Scientist: The target is a beta-propeller fold lactonase family protein from Micromonosporaceae, possibly just one domain of it: MLYVANRGADTIAVFELTPALRRIAEVPCGGAWPRDLAIANNRIHAANQNSDTVVTFTTGRTPTPTGEVLHTGSPTCVLP

The starting design is a 66-residue minibinder: GSETFNVGSPDGTVEPSYDDPDAPGINAVAINLTEEQIIRVMDALIDYARERGVPPSQIRLRVERN

In silico complex, binder last:
Amino acid sequence: MLYVANRGADTIAVFELTPALRRIAEVPCGGAWPRDLAIANNRIHAANQNSDTVVTFTTGRTPTPTGEVLHTGSPTCVLP
Amino acid sequence: GSETFNVGSPDGTVEPSYDDPDAPGINAVAINLTEEQIIRVMDALIDYARERGVPPSQIRLRVERN
């Protein structure tokens, strides 16, 4: 899977790589201005700079918020 | 490790970052892409960004290796 943070539209797009490169989903990032995504421990973390949050999602074809939200000032990256 | 690719460098030359954090942009992440997959992903990100008015200079791809 390829996960794509779109800052501006404030979404996470999901592309499958096989059998063909195709966009299969696009979901809200759970905040505003996603500056970075991290994939760790079968989870996606979105650093939403302008909402001062890091929002956690399930992996897979349709990322779903886990309910985990970290409040931190203007995050620009997620460290593993 | 982690590897970052600048989509705006079609010949693979690494340029200084011109990514403006206050402008719309795209940051993509994937795990264990092959070299062939990276090329195809970069082309697809250019097309995705074009439809949304995001120039190639505002696109970054990170490949995590594990």

How do they meet?

Colleague: The binder's second strand pairs with the backbone of target Tyr3, Ala5 and Arg7, and the loop before it reaches target Arg7 and Trp33. The binder's helix covers a hydrophobic patch including target Leu2, Val4, Phe15 and Leu21, while its third strand offers Arg62 to target Asp36. These structures and all changes in binding are predicted, not measured.

Scientist: What does glutamine in place of the binder's Glu64 do?

Colleague: It comes out ahead in the prediction. The glutamate, on the third strand, has no lasting contact with the target. Glutamine hydrogen-bonds to the backbone of target Ile39 and rests against Ile39 and Pro80. A neutral amide that can donate a hydrogen bond probably suits this nonpolar spot better than a carboxylate. This candidate becomes the parent sequence, on which further replacements are made.

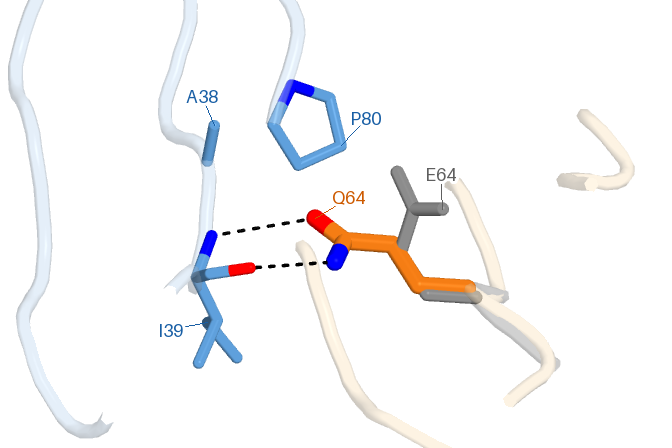
Glutamine in place of Glu64 near target Ala38, Ile39 and Pro80, with the old side chain gray, the new one orange and target residues blue. The close-ups each come from a single predicted structure, whose polar contacts are dashed; some don't hold up in repeat predictions, and the text doesn't count them.

Scientist: And lysine in place of Ala30, on the second strand?

Colleague: The prediction is about level, so the parent sequence stays. Alanine touches target Leu2, and lysine also reaches Met1 and Leu17. However, binder Leu33 leaves target Leu17 and binder Val41 leaves target Leu21, so the gains and losses may cancel.

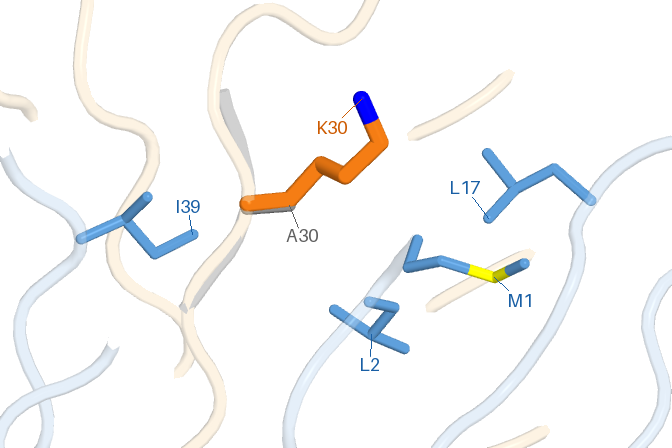
Lysine in place of Ala30, with target Met1, Leu2, Leu17 and Ile39.

Scientist: What about glycine in place of Ala23, together with tyrosine in place of Ile31?

Colleague: That candidate underperforms in silico and is set aside. On the second strand, tyrosine keeps the contact with target Ile39 and adds a hydrogen bond to its backbone. In the loop, though, binder positions 19, 20 and 23 lose their bonds to target Arg7, and Pro21 loses its bond to target Trp33. Glycine may make the loop too flexible, but the two replacements cannot be judged separately.

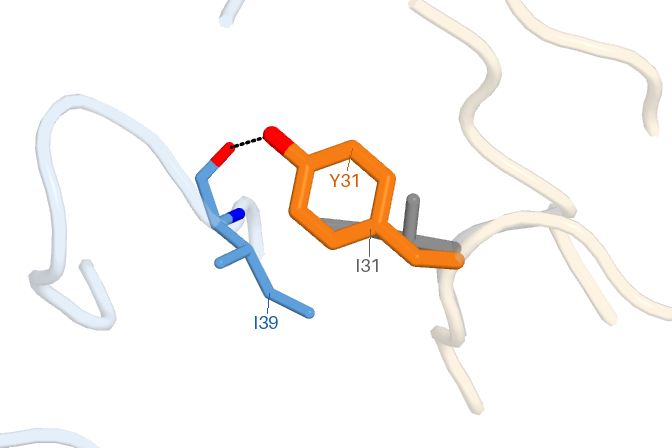
Tyrosine in place of Ile31, beside target Ile39.

Scientist: How does tryptophan in place of Val29 fare?

Colleague: It is expected to be a much weaker binder, so valine stays. From the middle of the second strand, valine nestles against target Leu37 and Ile39. Tryptophan retains the backbone pairing with target Tyr3 and the Ile39 contact but loses Leu37, and binder Leu33 parts from target Leu17. The large ring probably cannot fit where the compact, branched valine does.

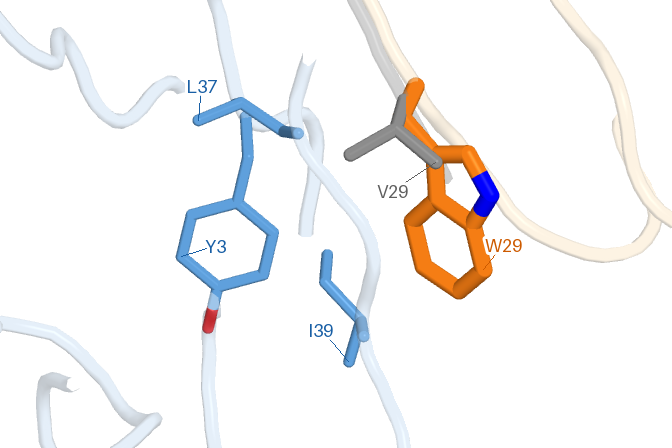
Tryptophan in place of Val29, with target Tyr3, Leu37 and Ile39.

Scientist: And phenylalanine in place of Ala30?

Colleague: It comes out far behind in the prediction and is dropped. Like lysine, it adds target Met1 and Leu17 to the Leu2 contact, while binder Leu33 loses Leu17. This time, Leu45 and Tyr48 on the binder's helix also lose target Val4, although binder Ile26 gains it and binder Pro21 gains target Arg35. Since lysine is tolerated, length alone is an unlikely cause. A rigid ring may disturb the helix where a flexible chain can adapt.

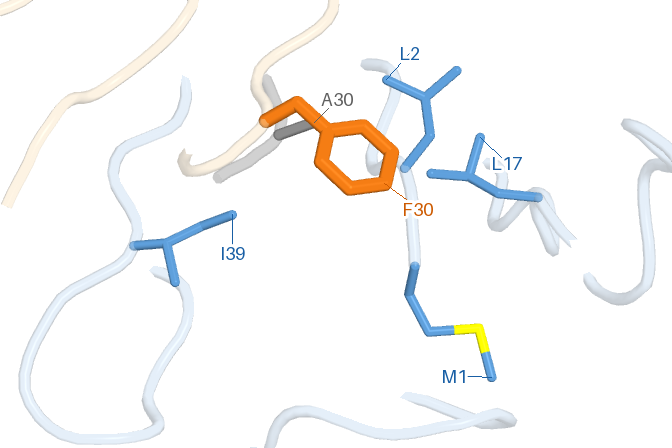
Phenylalanine in place of Ala30, with target Met1, Leu2, Leu17 and Ile39.

Scientist: On the helix, what happens with lysine in place of Tyr48 and proline in place of Arg52?

Colleague: The pair underperforms heavily in silico, and neither is kept. Tyrosine lies across target Val4, Ala13, Phe15 and Arg23 and hydrogen-bonds to target Asn6 and Glu26, while arginine forms a salt bridge with that same Glu26. Neither new residue holds on to the target. The binder's loop also changes partners, with Asp19 trading target Arg7 for Arg35. Losing the aromatic ring is plausibly costly, but proline also removes a charge and may distort the helix.

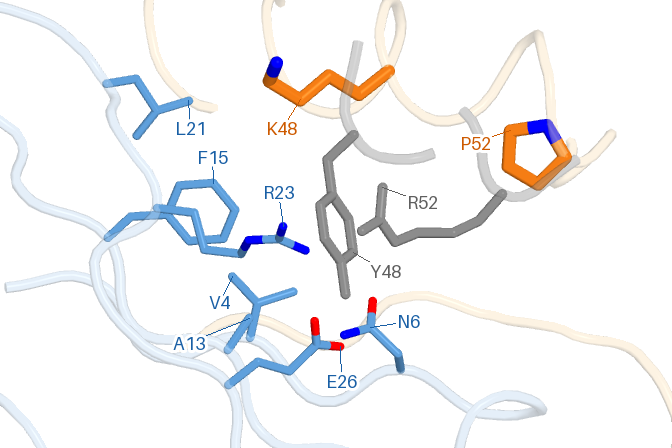
Lysine in place of Tyr48 and proline in place of Arg52, with target Val4, Asn6, Ala13, Phe15, Arg23 and Glu26.

Scientist: What about methionine in place of Ala28?

Colleague: Much weaker binding is predicted, so alanine remains. This second-strand residue faces target Val4, and methionine extends to Leu2 and Phe15 as well. Binder Gln37 picks up target Leu17, but binder Asn27, Ala30 and Leu33 lose contacts with target Arg7, Leu2 and Leu17, respectively. The longer side chain may wedge the strand out of position.

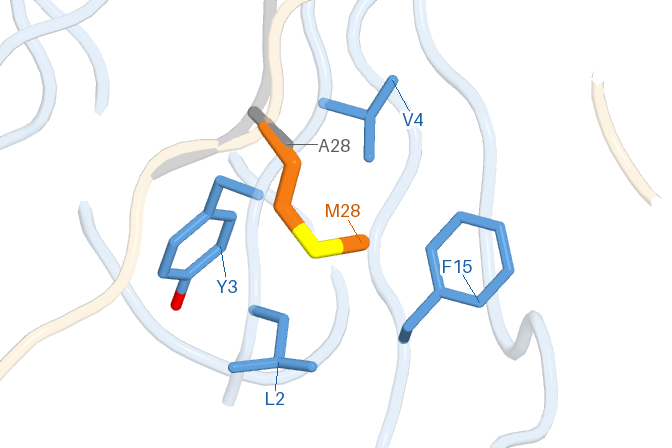
Methionine in place of Ala28, with target Leu2, Tyr3, Val4 and Phe15.

Scientist: And aspartate in place of both Pro21 and Ala30?

Colleague: This candidate falls behind in the prediction and goes no further. In the loop, Asp21 keeps the backbone bond to target Trp33 and gains a salt bridge with target Arg35. Asp30 still touches target Leu2, but binder Leu45 and Tyr48 lose target Val4, and binder Leu33 loses target Leu17. A carboxylate in hydrophobic surroundings could cost more than the salt bridge returns, though neither replacement is seen alone.

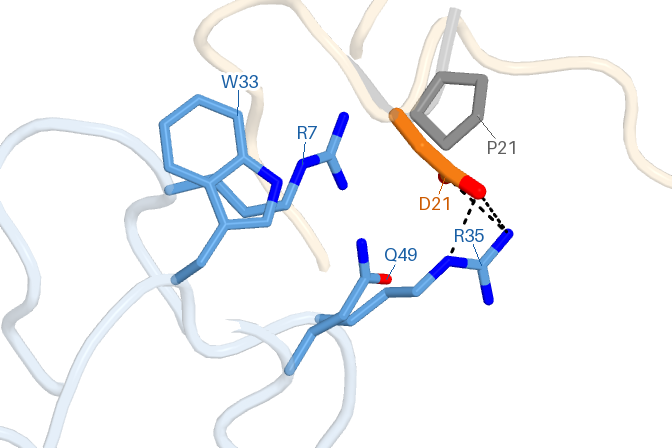
Aspartate in place of Pro21, with target Arg7, Trp33, Arg35 and Gln49.

Scientist: How does histidine in place of Gln64 compare?

Colleague: It is expected to be a weaker binder, and glutamine stays. Histidine still meets target Pro80 but gives up both the packing against target Ile39 and the hydrogen bond to its backbone. Binder Tyr48 also loses target Ala13. This suggests that glutamine's reach and geometry matter, beyond its lack of charge.

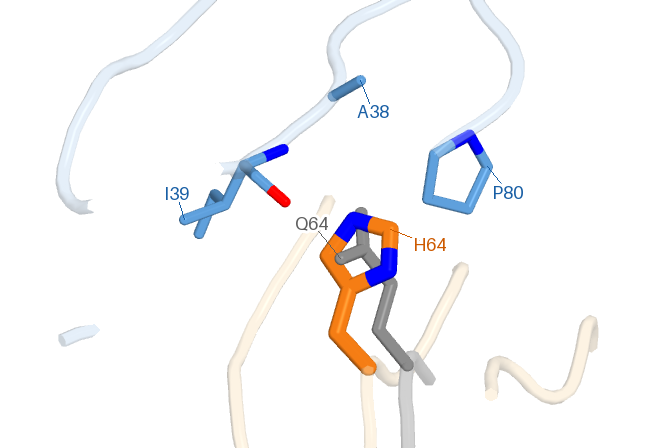
Histidine in place of Gln64, with target Ala38, Ile39 and Pro80.

Scientist: What of isoleucine in place of Pro21, with histidine in place of Ala44?

Colleague: Together they underperform in silico and are discarded. Isoleucine preserves the backbone bond to target Trp33, and histidine, on the helix, adds target Phe15 to alanine's contact with Leu21. But binder Tyr48 loses target Val4 and Ala13, and binder Asp20 loses its bond to target Arg7. Histidine may crowd the tyrosine one turn away, or the loop may miss proline's stiffness.

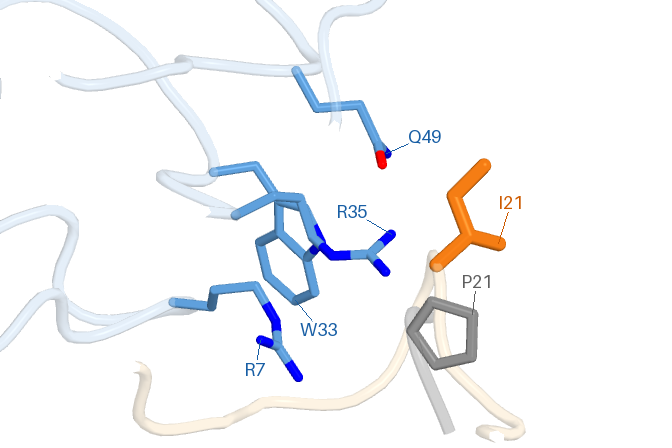
Isoleucine in place of Pro21, with target Arg7, Trp33, Arg35 and Gln49.

Scientist: And arginine in place of the binder's Asn6, with lysine in place of Ala23?

Colleague: This candidate outperforms the parent sequence in silico and takes its place. On the first strand, asparagine has no stable partner, whereas arginine lies against target Leu79 and pairs with its backbone. Binder Phe5 and Arg62 now engage target Val78, and binder Ile26 meets target Asn6. Lys23 keeps alanine's backbone bond to target Arg7. Closer pairing with the target's C-terminal strand is a plausible explanation, but the gain belongs to the pair.

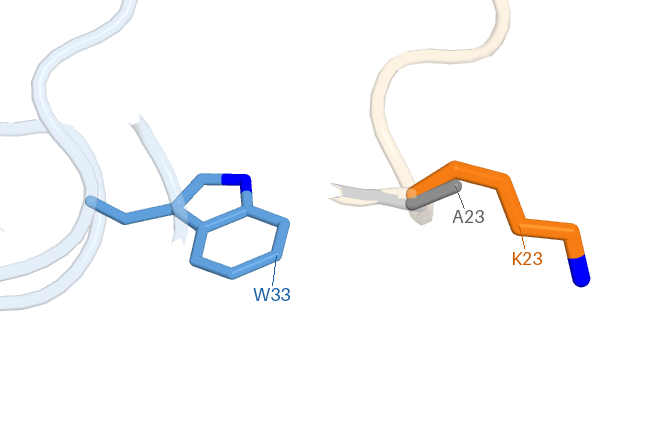
Lysine in place of Ala23, with target Trp33.

Scientist: What about glycine in place of Pro21 and serine in place of Gln58, both in loops?

Colleague: Predicted binding hardly changes, and neither is carried forward. Glycine keeps the backbone bond to target Trp33 but loses proline's contact with Arg35. Serine, like glutamine, only grazes target Arg7. Among other shifts, binder Asp19 loses its salt bridge with target Arg7 while binder Glu51 gains one with target Arg23, perhaps an even trade.

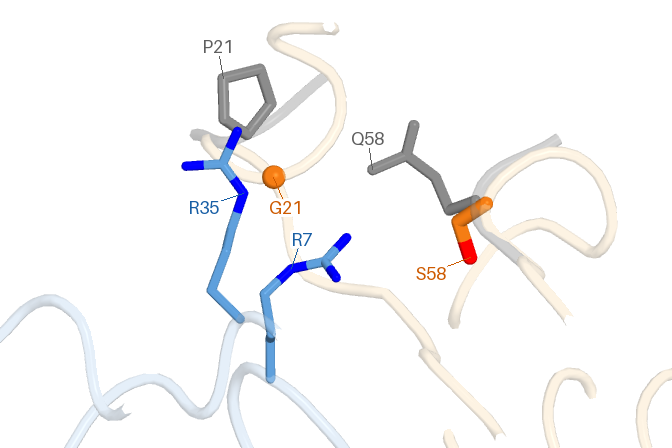
Glycine in place of Pro21 and serine in place of Gln58, with target Arg7 and Arg35.

Scientist: Suppose the binder has asparagine back in place of Arg6, and arginine in place of Asn27?

Colleague: It roughly ties in the prediction, so the parent sequence stands. The contacts recently gained with target Val78 and Leu79 disappear. On the second strand, Arg27 keeps the backbone pairing with target Ala5, but gives up asparagine's hydrogen bonds to target Arg7 and Arg35 and brings a positive charge near Arg7. Binder Glu51 does gain a salt bridge with target Arg23, yet the contacts do not really explain why the candidate holds level.

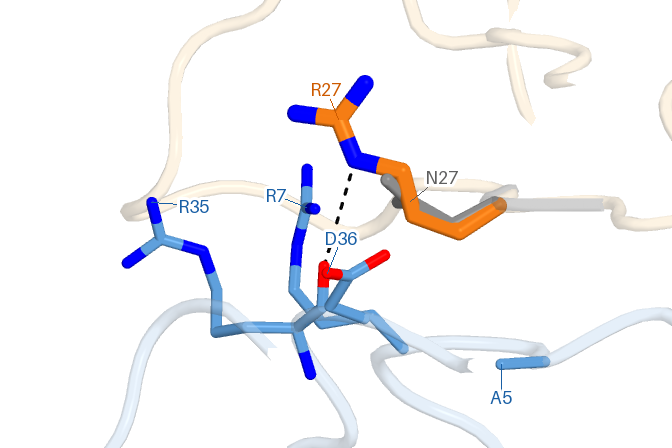
Arginine in place of Asn27, with target Ala5, Arg7, Arg35 and Asp36.

Scientist: And arginine in place of Asn27 with lysine in place of Ile31?

Colleague: That is expected to be a stronger binder, and it becomes the parent sequence. Arg27 again keeps the pairing with target Ala5, loses asparagine's other hydrogen bonds and sits near target Arg7, but now it also leans on target Asp36. Lys31 touches target Ile39 as isoleucine does, presumably through its hydrocarbon stem. The acidic Asp36 might offset the repulsion between the arginines, though neither replacement can be credited alone.

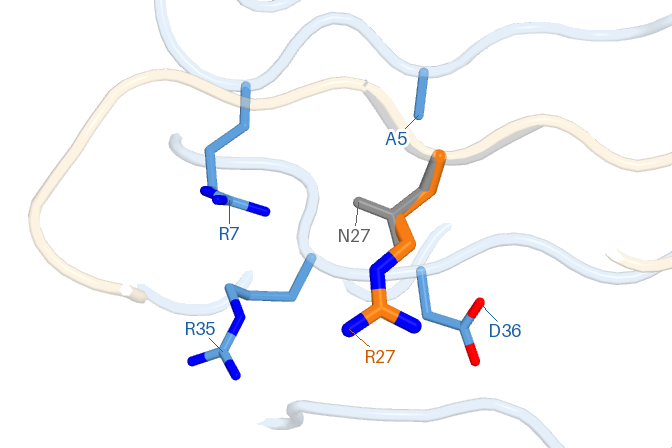
Arginine in place of Asn27, shown among target Ala5, Arg7, Arg35 and Asp36.

Scientist: What happens with lysine in place of both Pro24 and Arg62?

Colleague: The result is about even in silico, so neither is adopted. Position 24 only skims target Arg7 and Trp33, with lysine also brushing Gly8. On the third strand, Lys62 preserves the salt bridge with target Asp36 and the hydrogen bonds to the backbones of target Leu37 and Val78. Binder Pro10 newly meets target Ser74, without evident benefit.

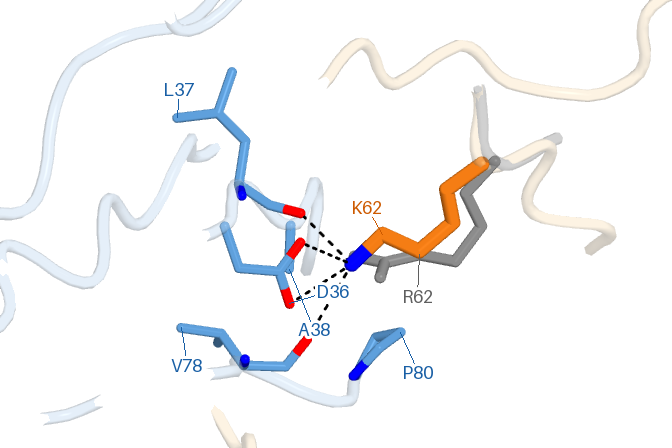
Lysine in place of Arg62, with target Asp36, Leu37, Ala38, Val78 and Pro80.

Scientist: And lysine in place of Arg62 by itself?

Colleague: It is expected to bind about equally well, and arginine stays. Lysine retains the links to target Asp36 and Leu37 but loses the bond to Val78. The positive charge therefore seems more important than that particular bond, and the previous candidate's Lys24 appears to add little.

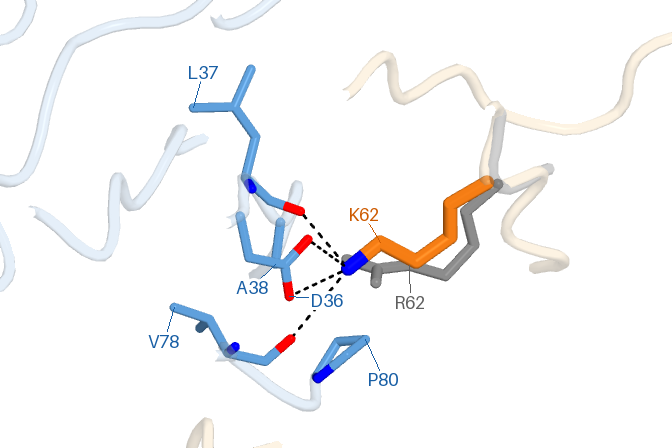
Lysine in place of Arg62 as a single replacement, with target Asp36, Leu37, Ala38, Val78 and Pro80.

Scientist: Which design is best overall?

Colleague: The one with arginine in place of Asn6 and Asn27, lysine in place of Ala23 and Ile31, and glutamine in place of Glu64. It comes out far ahead of the starting design in the prediction, and its interface is modelled with confidence.

Its sequence is: GSETFRVGSPDGTVEPSYDDPDKPGIRAVAKNLTEEQIIRVMDALIDYARERGVPPSQIRLRVQRN

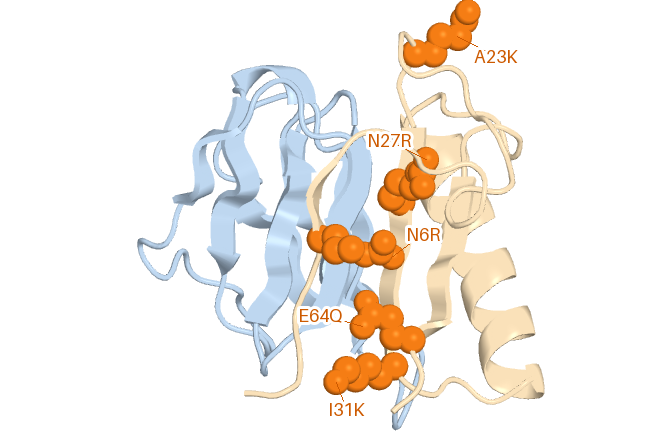
The whole final complex, with the target pale blue, the binder pale orange and the side chains that differ from the start as orange spheres.

Scientist: So what does this target want from a binder?

Colleague: The predictions favor backbone pairing with both ends of the target chain, through the binder's second strand at target Tyr3 to Arg7 and its first strand at target Thr76 to Leu79. On the binder, they favor compact side chains at Ala28 and Val29, a positive charge at 62 for target Asp36, and glutamine at 64 for the backbone of target Ile39. They also favor keeping the helix's hydrophobic face, with aromatic Tyr48 and Arg52 reaching target Glu26, and the loop's hold on target Arg7 and Trp33. Long basic side chains at binder positions 6 and 23, and at 27 and 31, are supported only as pairs.

They disfavor tryptophan at 29, methionine at 28, phenylalanine at 30 and removing Tyr48 and Arg52 together. Glycine at 23, aspartate at 30 and histidine at 44 are suspect, though each comes with another replacement. Across this site, a side chain that touches more of the target often comes out behind in the prediction when its neighbors lose their own contacts.